# Designing a minibinder against a DUF7290 domain-containing protein

Target, a DUF7290 domain-containing protein: MMSLKLHSMKNIITLNLDDERLIFLTVTDKNIEIANGPKTYCCPVKNWKRVTFLTLAERLKDIKLDLDVKDVQYIKNLIGYKLLR

Starting binder: SNGPVAIEAKQSKDGTLIINVRSKVDKNLIVAALYRNKDGKLVFEAKTVPKRGTSSVTVKLDDSMETVTILVVAKPPKGEPKVVAEAVATIKKR

Computed backbone of the complex, before any changes:
């Protein structure tokens, strides 16, 4: 049995969606990731400007997040906000 | 430790990380273990922590895992989920 060193991680954002499902969003200098359990959408920051609302909606469906328009727009806006920082 | 939510994580010899959460909080919480998989993508496993109770999450480790982030989250009836406890386990290689 080995001891663990504990420290905090500060770039992870938790989101509660319509059905009380929990997902995690992370925005770093290099990558944007949206995790739905074992399924994750990853987009390099440099590619984000080409991601439209419709493209994001399709990629979220690929990770089993079939969200309504309002939720997809909320996620897109949140990512945009985090990138300006 | 002395807070309303305590996290303990132990790496066992059989290649697993065992995460134990004890809650003194009078509502259900969620414990999530987040890590990067073999493809380098952030993924998670999650389980309910019963109100005023305990829960255990076991993560099967592989060579690609360097850390596992542990978040304990409260979901209020209204508003965004709140992280009420967090820890990071650094995985030791053999």
């Amino acid at each position: 049995m080995m001891s663990l060193k504990l420290h905090s991680m500060k770039n992870i954002i938790t989101l509660n969606l319509d059905d009380e499902r929990l997902i995690f969003l992370t925005v770093t200098d290099k990558n944007i990731e949206i995790a739905n359990g074992p399924k994750t959408y990853c987009c390099p920051v440099k590619n984000w400007k080409r991601v439209t609302f419709l493209t994001l909606a399709e990629r979220l469906k690929d990770i089993k997040l079939d969200l309504d328009v309002k939720d997809v727009q909320y996620i897109k806006n949140l990512i945009g906000y985090k990138l300006l920082r | 430790s002395n807070g309303p939510v305590a996290i303990e994580a132990k790496q066992s010899k059989d290649g697993t990380l065992i995460i134990n959460v004890r809650s003194k909080v009078d509502k259900n919480l969620i414990v999530a273990a987040l890590y990067r998989n073999k493809d380098g993508k952030l993924v998670f496993e999650a389980k309910t922590v019963p109100k005023r109770g305990t829960s255990s999450v076991t993560v099967k480790l592989d060579d690609s895992m360097e850390t596992v982030t542990i978040l304990v989250v409260a979901k209020p009836p209204k508003g965004e989920p709140k992280v009420v406890a967090e820890a990071v386990a650094t995985i030791k290689k053999r």

All structures and binding effects described here were inferred by computation, not observed in experiments.

## Mutant 1: F44K and V88Y

Once F44K and V88Y were made in the binder, it was predicted to grip the target more loosely than the starting design did. Binder Phe44 had nestled among target Ile23, Phe24, Ala35, Asn36 and Gly37, sharing a backbone hydrogen bond with Gly37. Binder Val88 had rested against target His7.

The mutant could not be placed reliably on the target. A charged lysine probably suited the largely nonpolar site less than an aromatic ring did, though the bulky tyrosine may also have mattered.

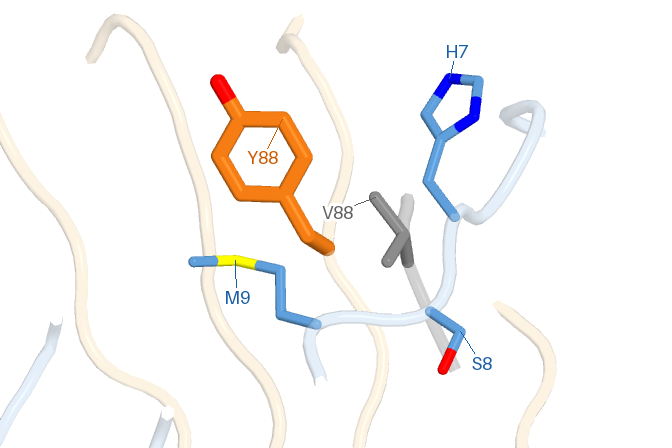
V88Y near target His7, Ser8 and Met9, with the old side chain in gray, the new one in orange and target residues in blue. In every panel, a dashed line is a polar contact in that particular model; the text follows the consensus of the predictions, so the two can differ.

## Mutant 2: L34I and E86F

The L34I and E86F changes were predicted to hurt binding. Leu34, on the binder's third strand, had leaned on target Phe24, while binder Glu86 had only grazed target Ser8 and Met9. No dependable bound structure emerged. Isoleucine branches closer to the backbone than leucine, and phenylalanine trades charge for bulk, so either could have disturbed the fit.

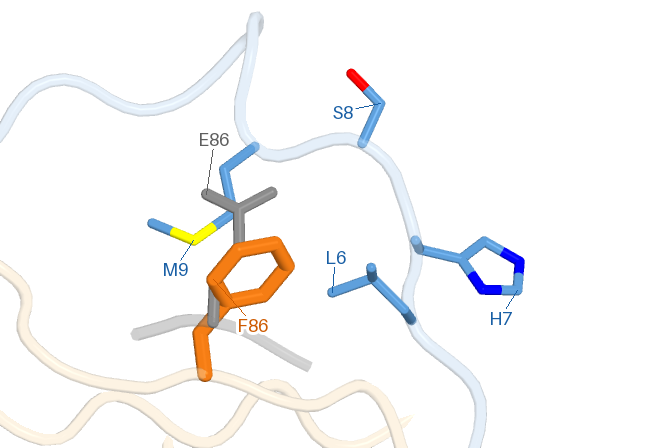
E86F beside target Leu6, His7, Ser8 and Met9.

## Mutant 3: A32L and A87R

For A32L with A87R, the computed change in binding was a decrease. Binder Ala32 had sat against target Phe24, and binder Ala87 had brushed target Leu6. Both side chains grew considerably. Crowding against Phe24 was one possible cause, but the mutant's placement was too uncertain to check.

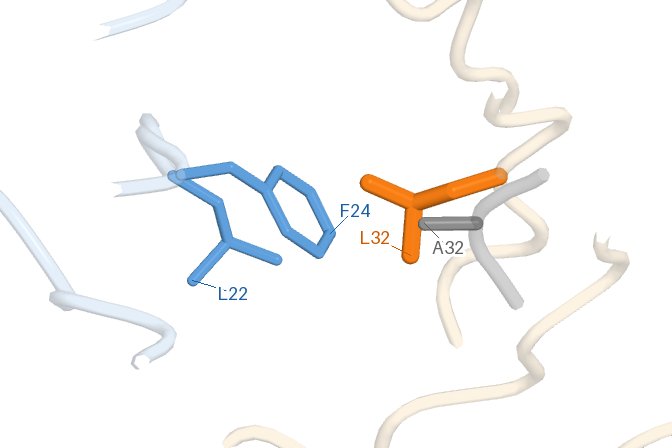
A32L beside target Leu22 and Phe24.

## Mutant 4: L34P

Swapping in L34P gave a weaker predicted binder, with no well-defined position on the target. Proline lacks a backbone amide hydrogen and fits poorly within a strand. It probably distorted the binder's sheet as well as removing leucine's reach toward target Phe24.

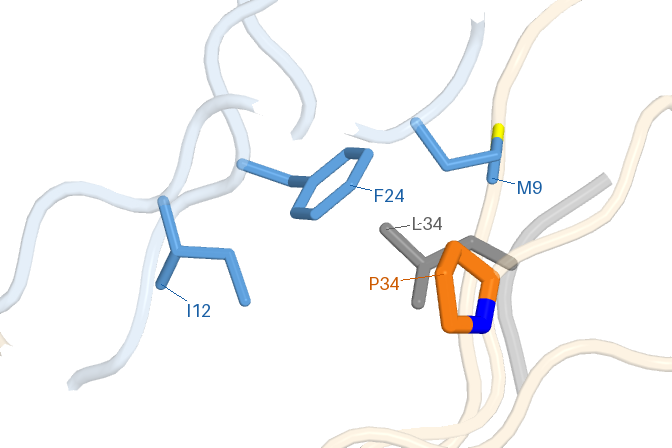
L34P with target Met9, Ile12 and Phe24.

## Mutant 5: F44V and K92F

With F44V and K92F, the binder was expected to bind less tightly, and the modelled complex was unreliable. Binder Lys92 lay in a loop with no lasting target contact, so suspicion fell mainly on position 44. Valine is nonpolar but probably too short to span target Ile23, Phe24 and Ala35 as the ring had.

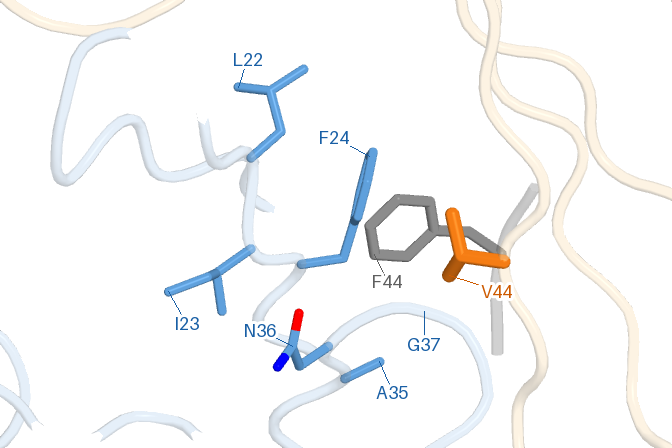
F44V among target Leu22, Ile23, Phe24, Ala35, Asn36 and Gly37.

## Mutant 6: L71I and E86D

Once L71I and E86D were made, the predicted grip was about as tight as that of the running best, still the starting design. Binder Ile71 kept leucine's contact with target Phe24 and also reached Ile12. Binder Asp86, like the glutamate, only skimmed target Ser8 and Met9.

Elsewhere, binder Thr69 met target Ile12 and binder Val88 met target Met9, while binder Lys75 left target Asn16. These conservative changes rearranged contacts without a clear gain and were not kept.

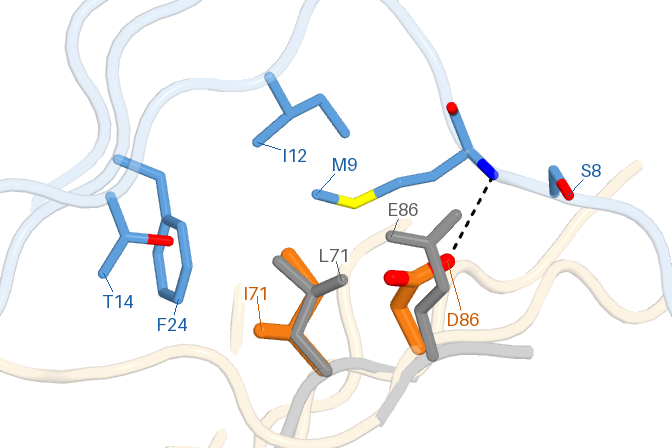
L71I and E86D with target Ser8, Met9, Ile12, Thr14 and Phe24.

## Mutant 7: V88A

The V88A change was roughly neutral for predicted binding. Shortening this side chain on the binder's seventh strand removed its contact with target His7, which apparently contributed little. The running best kept its valine.

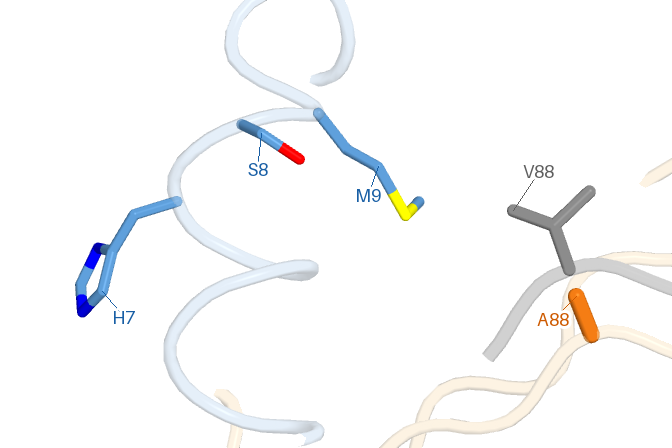
V88A near target His7, Ser8 and Met9.

## Mutant 8: I30L and A89L

For I30L with A89L, computed binding declined. Binder Ile30 had lain against target Leu22, whereas binder Ala89 had no regular partner on the target. The mutant yielded no trustworthy complex. Leucine favors strands less than isoleucine and needs more room than alanine, so either change might have unsettled the sheet.

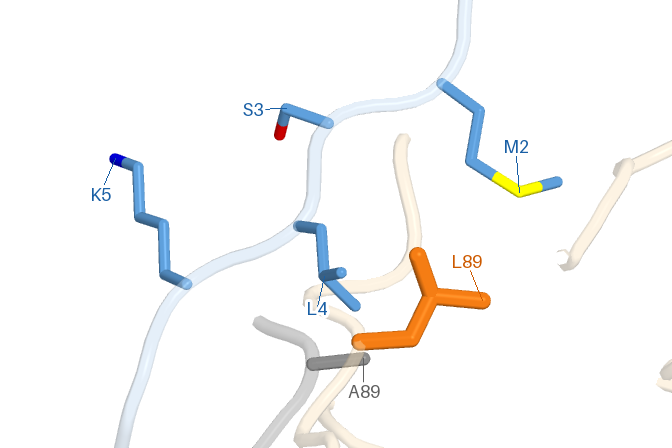
A89L with target Met2, Ser3, Leu4 and Lys5.

## Mutant 9: P76K and K93H

Swapping in P76K and K93H gave a stronger predicted binder. Neither loop position had held a steady target contact. Afterward, binder Lys76 only brushed target Asn16, and binder His93 remained unengaged.

The gains appeared nearby. Binder Lys78 settled against target Leu17 and formed a salt bridge with target Asp71, while binder Gly79 made a backbone hydrogen bond with target Asn16. Binder Lys75 and Pro81 lost contact with target Asn16 and Leu22, respectively. Removing the rigid proline may have let the loop reposition, although P76K was not tested alone. Both changes were carried into the new running best.

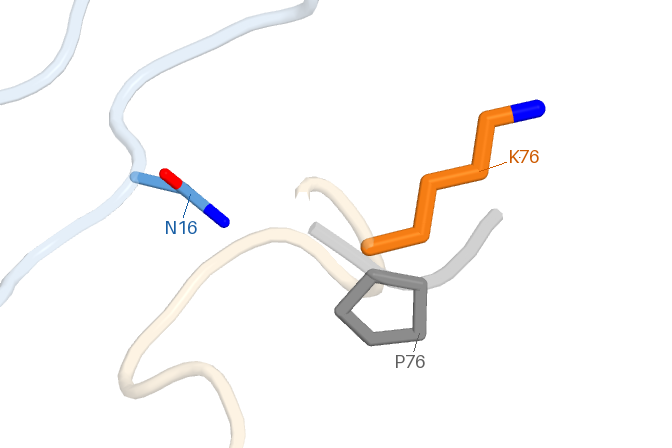
P76K beside target Asn16.

## Mutant 10: G79N

With G79N, the binder was expected to bind less tightly than the new running best. Binder Asn79 lost glycine's backbone hydrogen bond to target Asn16, and binder Lys78 left target Leu17. Binder Pro81 gained a hydrogen bond to target Thr14 and contact with Leu22, but these did not compensate. Glycine's backbone freedom probably helped the loop lie against the target.

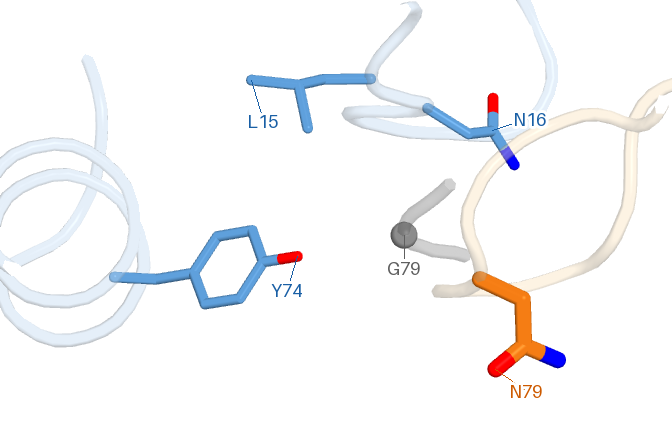
G79N with target Leu15, Asn16 and Tyr74.

## Mutant 11: F44Y and G79D

Once F44Y and G79D were made, the predicted grip was far looser than that of the running best, and no binding arrangement could be trusted. Tyrosine added a polar hydroxyl to the ring that had sat by target Ile23 and Phe24. Aspartate replaced the glycine bonded to target Asn16. Losing that glycine had already been costly, so the tyrosine's share remained unclear.

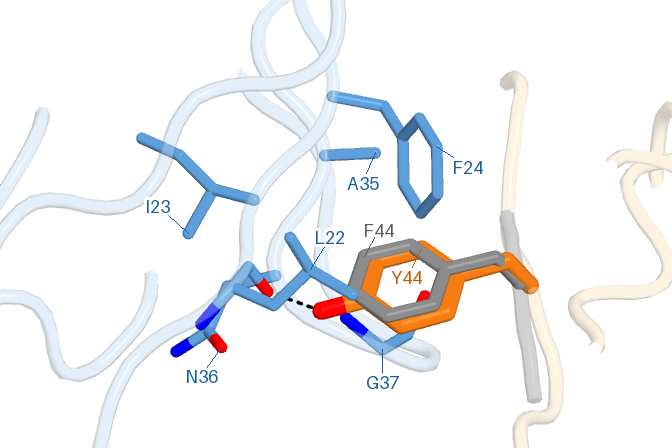
F44Y among target Leu22, Ile23, Phe24, Ala35, Asn36 and Gly37.

## Mutant 12: L42H and L71M

The L42H and L71M changes were predicted to hurt binding severely. Binder His42 kept leucine's backbone hydrogen bonds to target Glu33 and Thr40, adding a further hydrogen bond and close contact with Glu33. Binder Met71 still touched target Phe24. The only contact lost was between binder Ile30 and target Leu22, which hardly explained so large a drop.

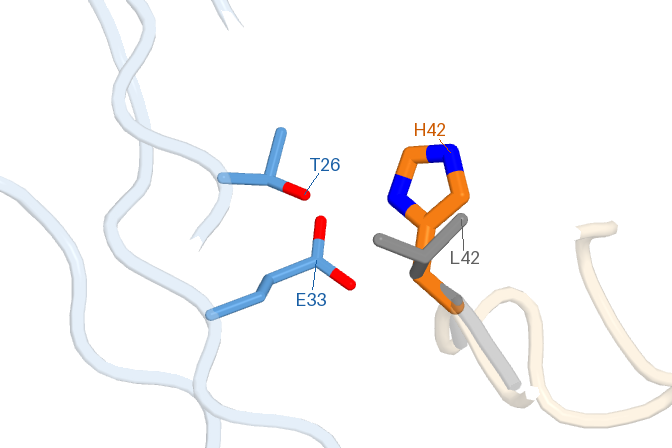
L42H beside target Thr26 and Glu33.

## Mutant 13: N28D and I30T

For N28D with I30T, computed binding increased greatly. Binder loop position 28 had no steady target contact before or after, and binder Thr30 touched target Leu22 more lightly than isoleucine had.

The contacts did not account for the gain. Threonine preserves the branching that suits a strand while being smaller and more polar, and aspartate adds negative charge, but their effects could not be separated. Both changes joined the running best.

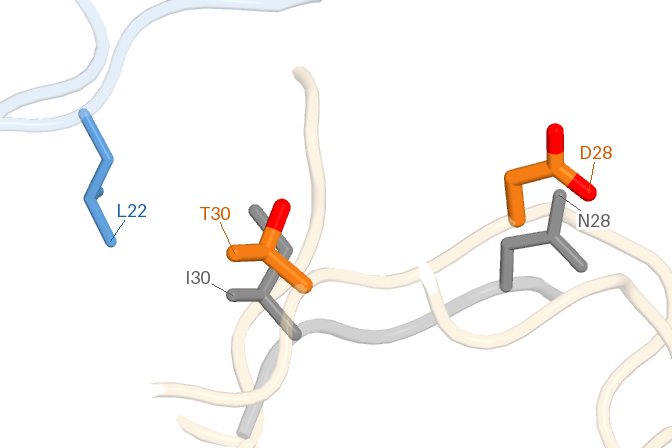
I30T and N28D, with target Leu22.

## Mutant 14: V43S and P81R

Swapping in V43S and P81R gave a much weaker predicted binder. Binder Ser43 traded valine's nonpolar contact with target Pro38 for a hydrogen bond to the Gly37 backbone. Binder Arg81 stayed against target Asn16 but replaced proline's packing against Thr14 with a backbone hydrogen bond.

Binder Ala9, Thr30 and Leu42 also gained contacts with target Met2, Leu22 and Ala35, respectively. Even so, the new interactions seemed not to repay the loss of nonpolar packing or of proline's rigidity.

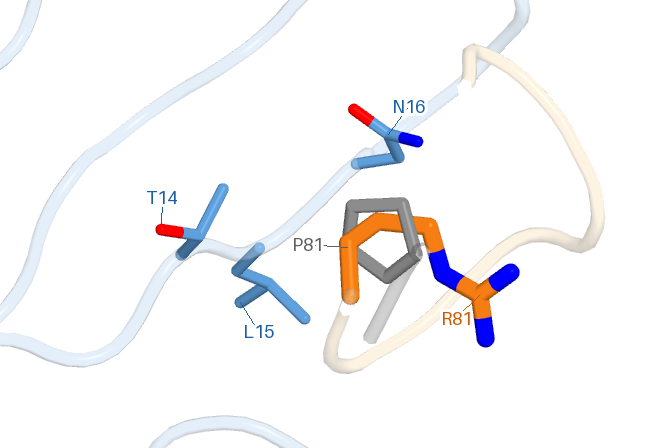
P81R beside target Thr14, Leu15 and Asn16.

## Mutant 15: K41V and V73A

With K41V and V73A, the binder was expected to bind far less tightly, and its position on the target became uncertain. Binder Lys41 had lain along target Thr40, and binder Val73 had touched target Leu22. Both side chains became shorter, plausibly leaving gaps at the interface, though neither change was tested alone.

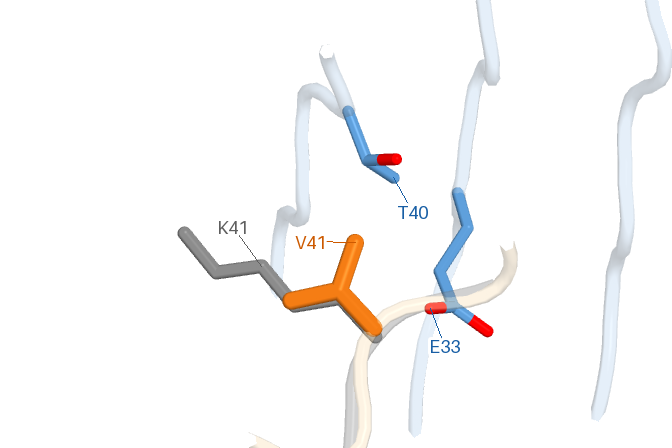
K41V, laid onto the earlier design's pose, with target Glu33 and Thr40.

## Mutant 16: L71R

Once L71R was made, the binder was predicted to grip more tightly than the running best did. Leucine, on the binder's sixth strand, had touched target Phe24. Arginine instead lay along target Ile12 and hydrogen-bonded to Thr14 and to the backbones of Met9 and Ile12. Binder Val73 shifted from target Leu22 to Thr14, while binder Thr30 and Phe44 picked up Leu22.

Arginine's long stem and hydrogen-bonding tip probably suited this mix of nonpolar surface and backbone oxygens. The isoleucine and methionine tried earlier had no such tip. L71R was carried forward.

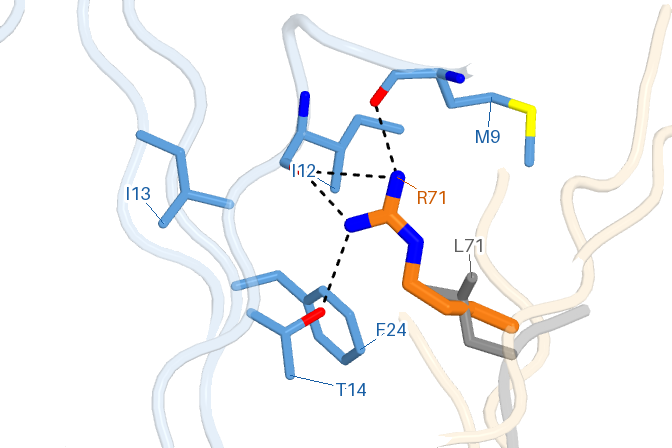
L71R with target Met9, Ile12, Ile13, Thr14 and Phe24.

## Mutant 17: F44L and I91V

The F44L and I91V changes were predicted to hurt binding greatly. Binder Leu44 kept the backbone hydrogen bond to target Gly37 and still touched Leu22, Ile23 and Phe24, but no longer covered Ala35, Asn36 and Gly37. Binder position 91 had no steady target contact in either form.

Binder Thr30, Lys41 and Leu42 also lost interactions with target Leu22, Thr40 and Glu33, respectively, although binder Glu80 gained target Leu15. The smaller side chain at 44 was the likelier cause, suggesting that this site needed the ring's breadth.

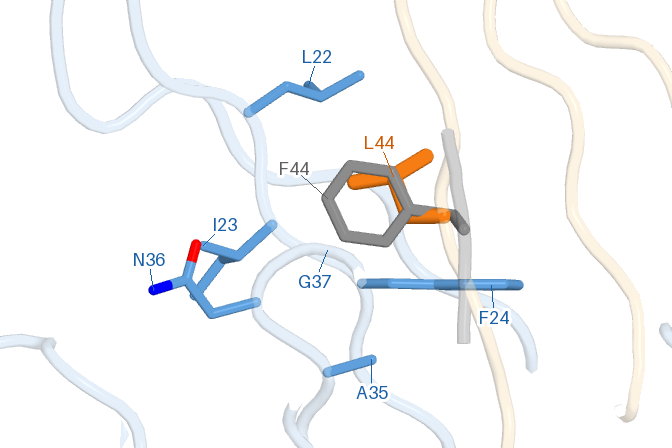
F44L among target Leu22, Ile23, Phe24, Ala35, Asn36 and Gly37.

## The overall best design

Mutant 16 was the best design, carrying N28D, I30T, L71R, P76K and K93H. It was predicted to bind far better than the start, and its interface was modelled with confidence.

Final binder: SNGPVAIEAKQSKDGTLIINVRSKVDKDLTVAALYRNKDGKLVFEAKTVPKRGTSSVTVKLDDSMETVTIRVVAKKPKGEPKVVAEAVATIKHR

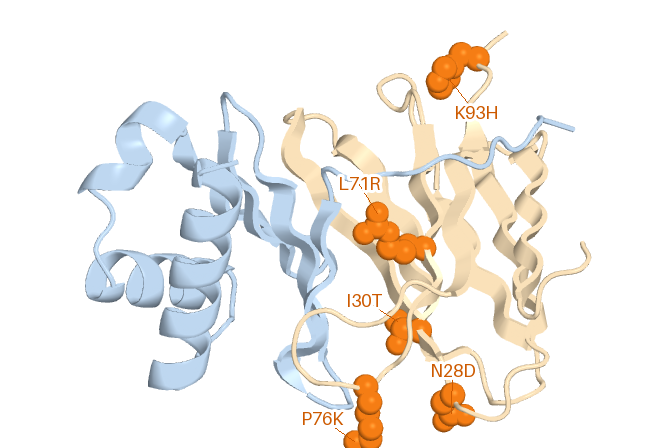
The whole final complex, with the target in pale blue, the binder in pale orange and side chains differing from the start as orange spheres.

## What this target wants from a binder

The predictions favored a sheet covering the nonpolar patch at target Leu22, Ile23 and Phe24. Binder Phe44 made the broadest contact, with small Ala32 and nonpolar Leu34 against target Phe24 and Thr30 against target Leu22. Every mutant replacing Phe44 fared worse, although each carried a second change. Nearby, binder Lys41, Leu42 and Val43 held the target's Thr40, Glu33 and Pro38, and binder Arg36 formed a salt bridge with Glu33.

Beside that patch, the predictions favored polar interactions. Arginine at binder position 71 bonded to target Met9, Ile12 and Thr14. The binder loop from 74 to 81 hydrogen-bonded to target Asn16 through its backbone, helped by flexible Gly79. Its Lys76 and Lys78 paired with target Asp19 and Asp71, while its Pro81 rested on target Thr14 and Asn16. Binder position 88 mattered less and tolerated alanine.

The clearest things to avoid were proline at binder position 34 and replacing binder Gly79. Paired changes also argued, less firmly, against replacing Phe44, enlarging Ala32, shortening Lys41 or Val73, and trading the packing of Val43 or Pro81 for hydrogen bonds.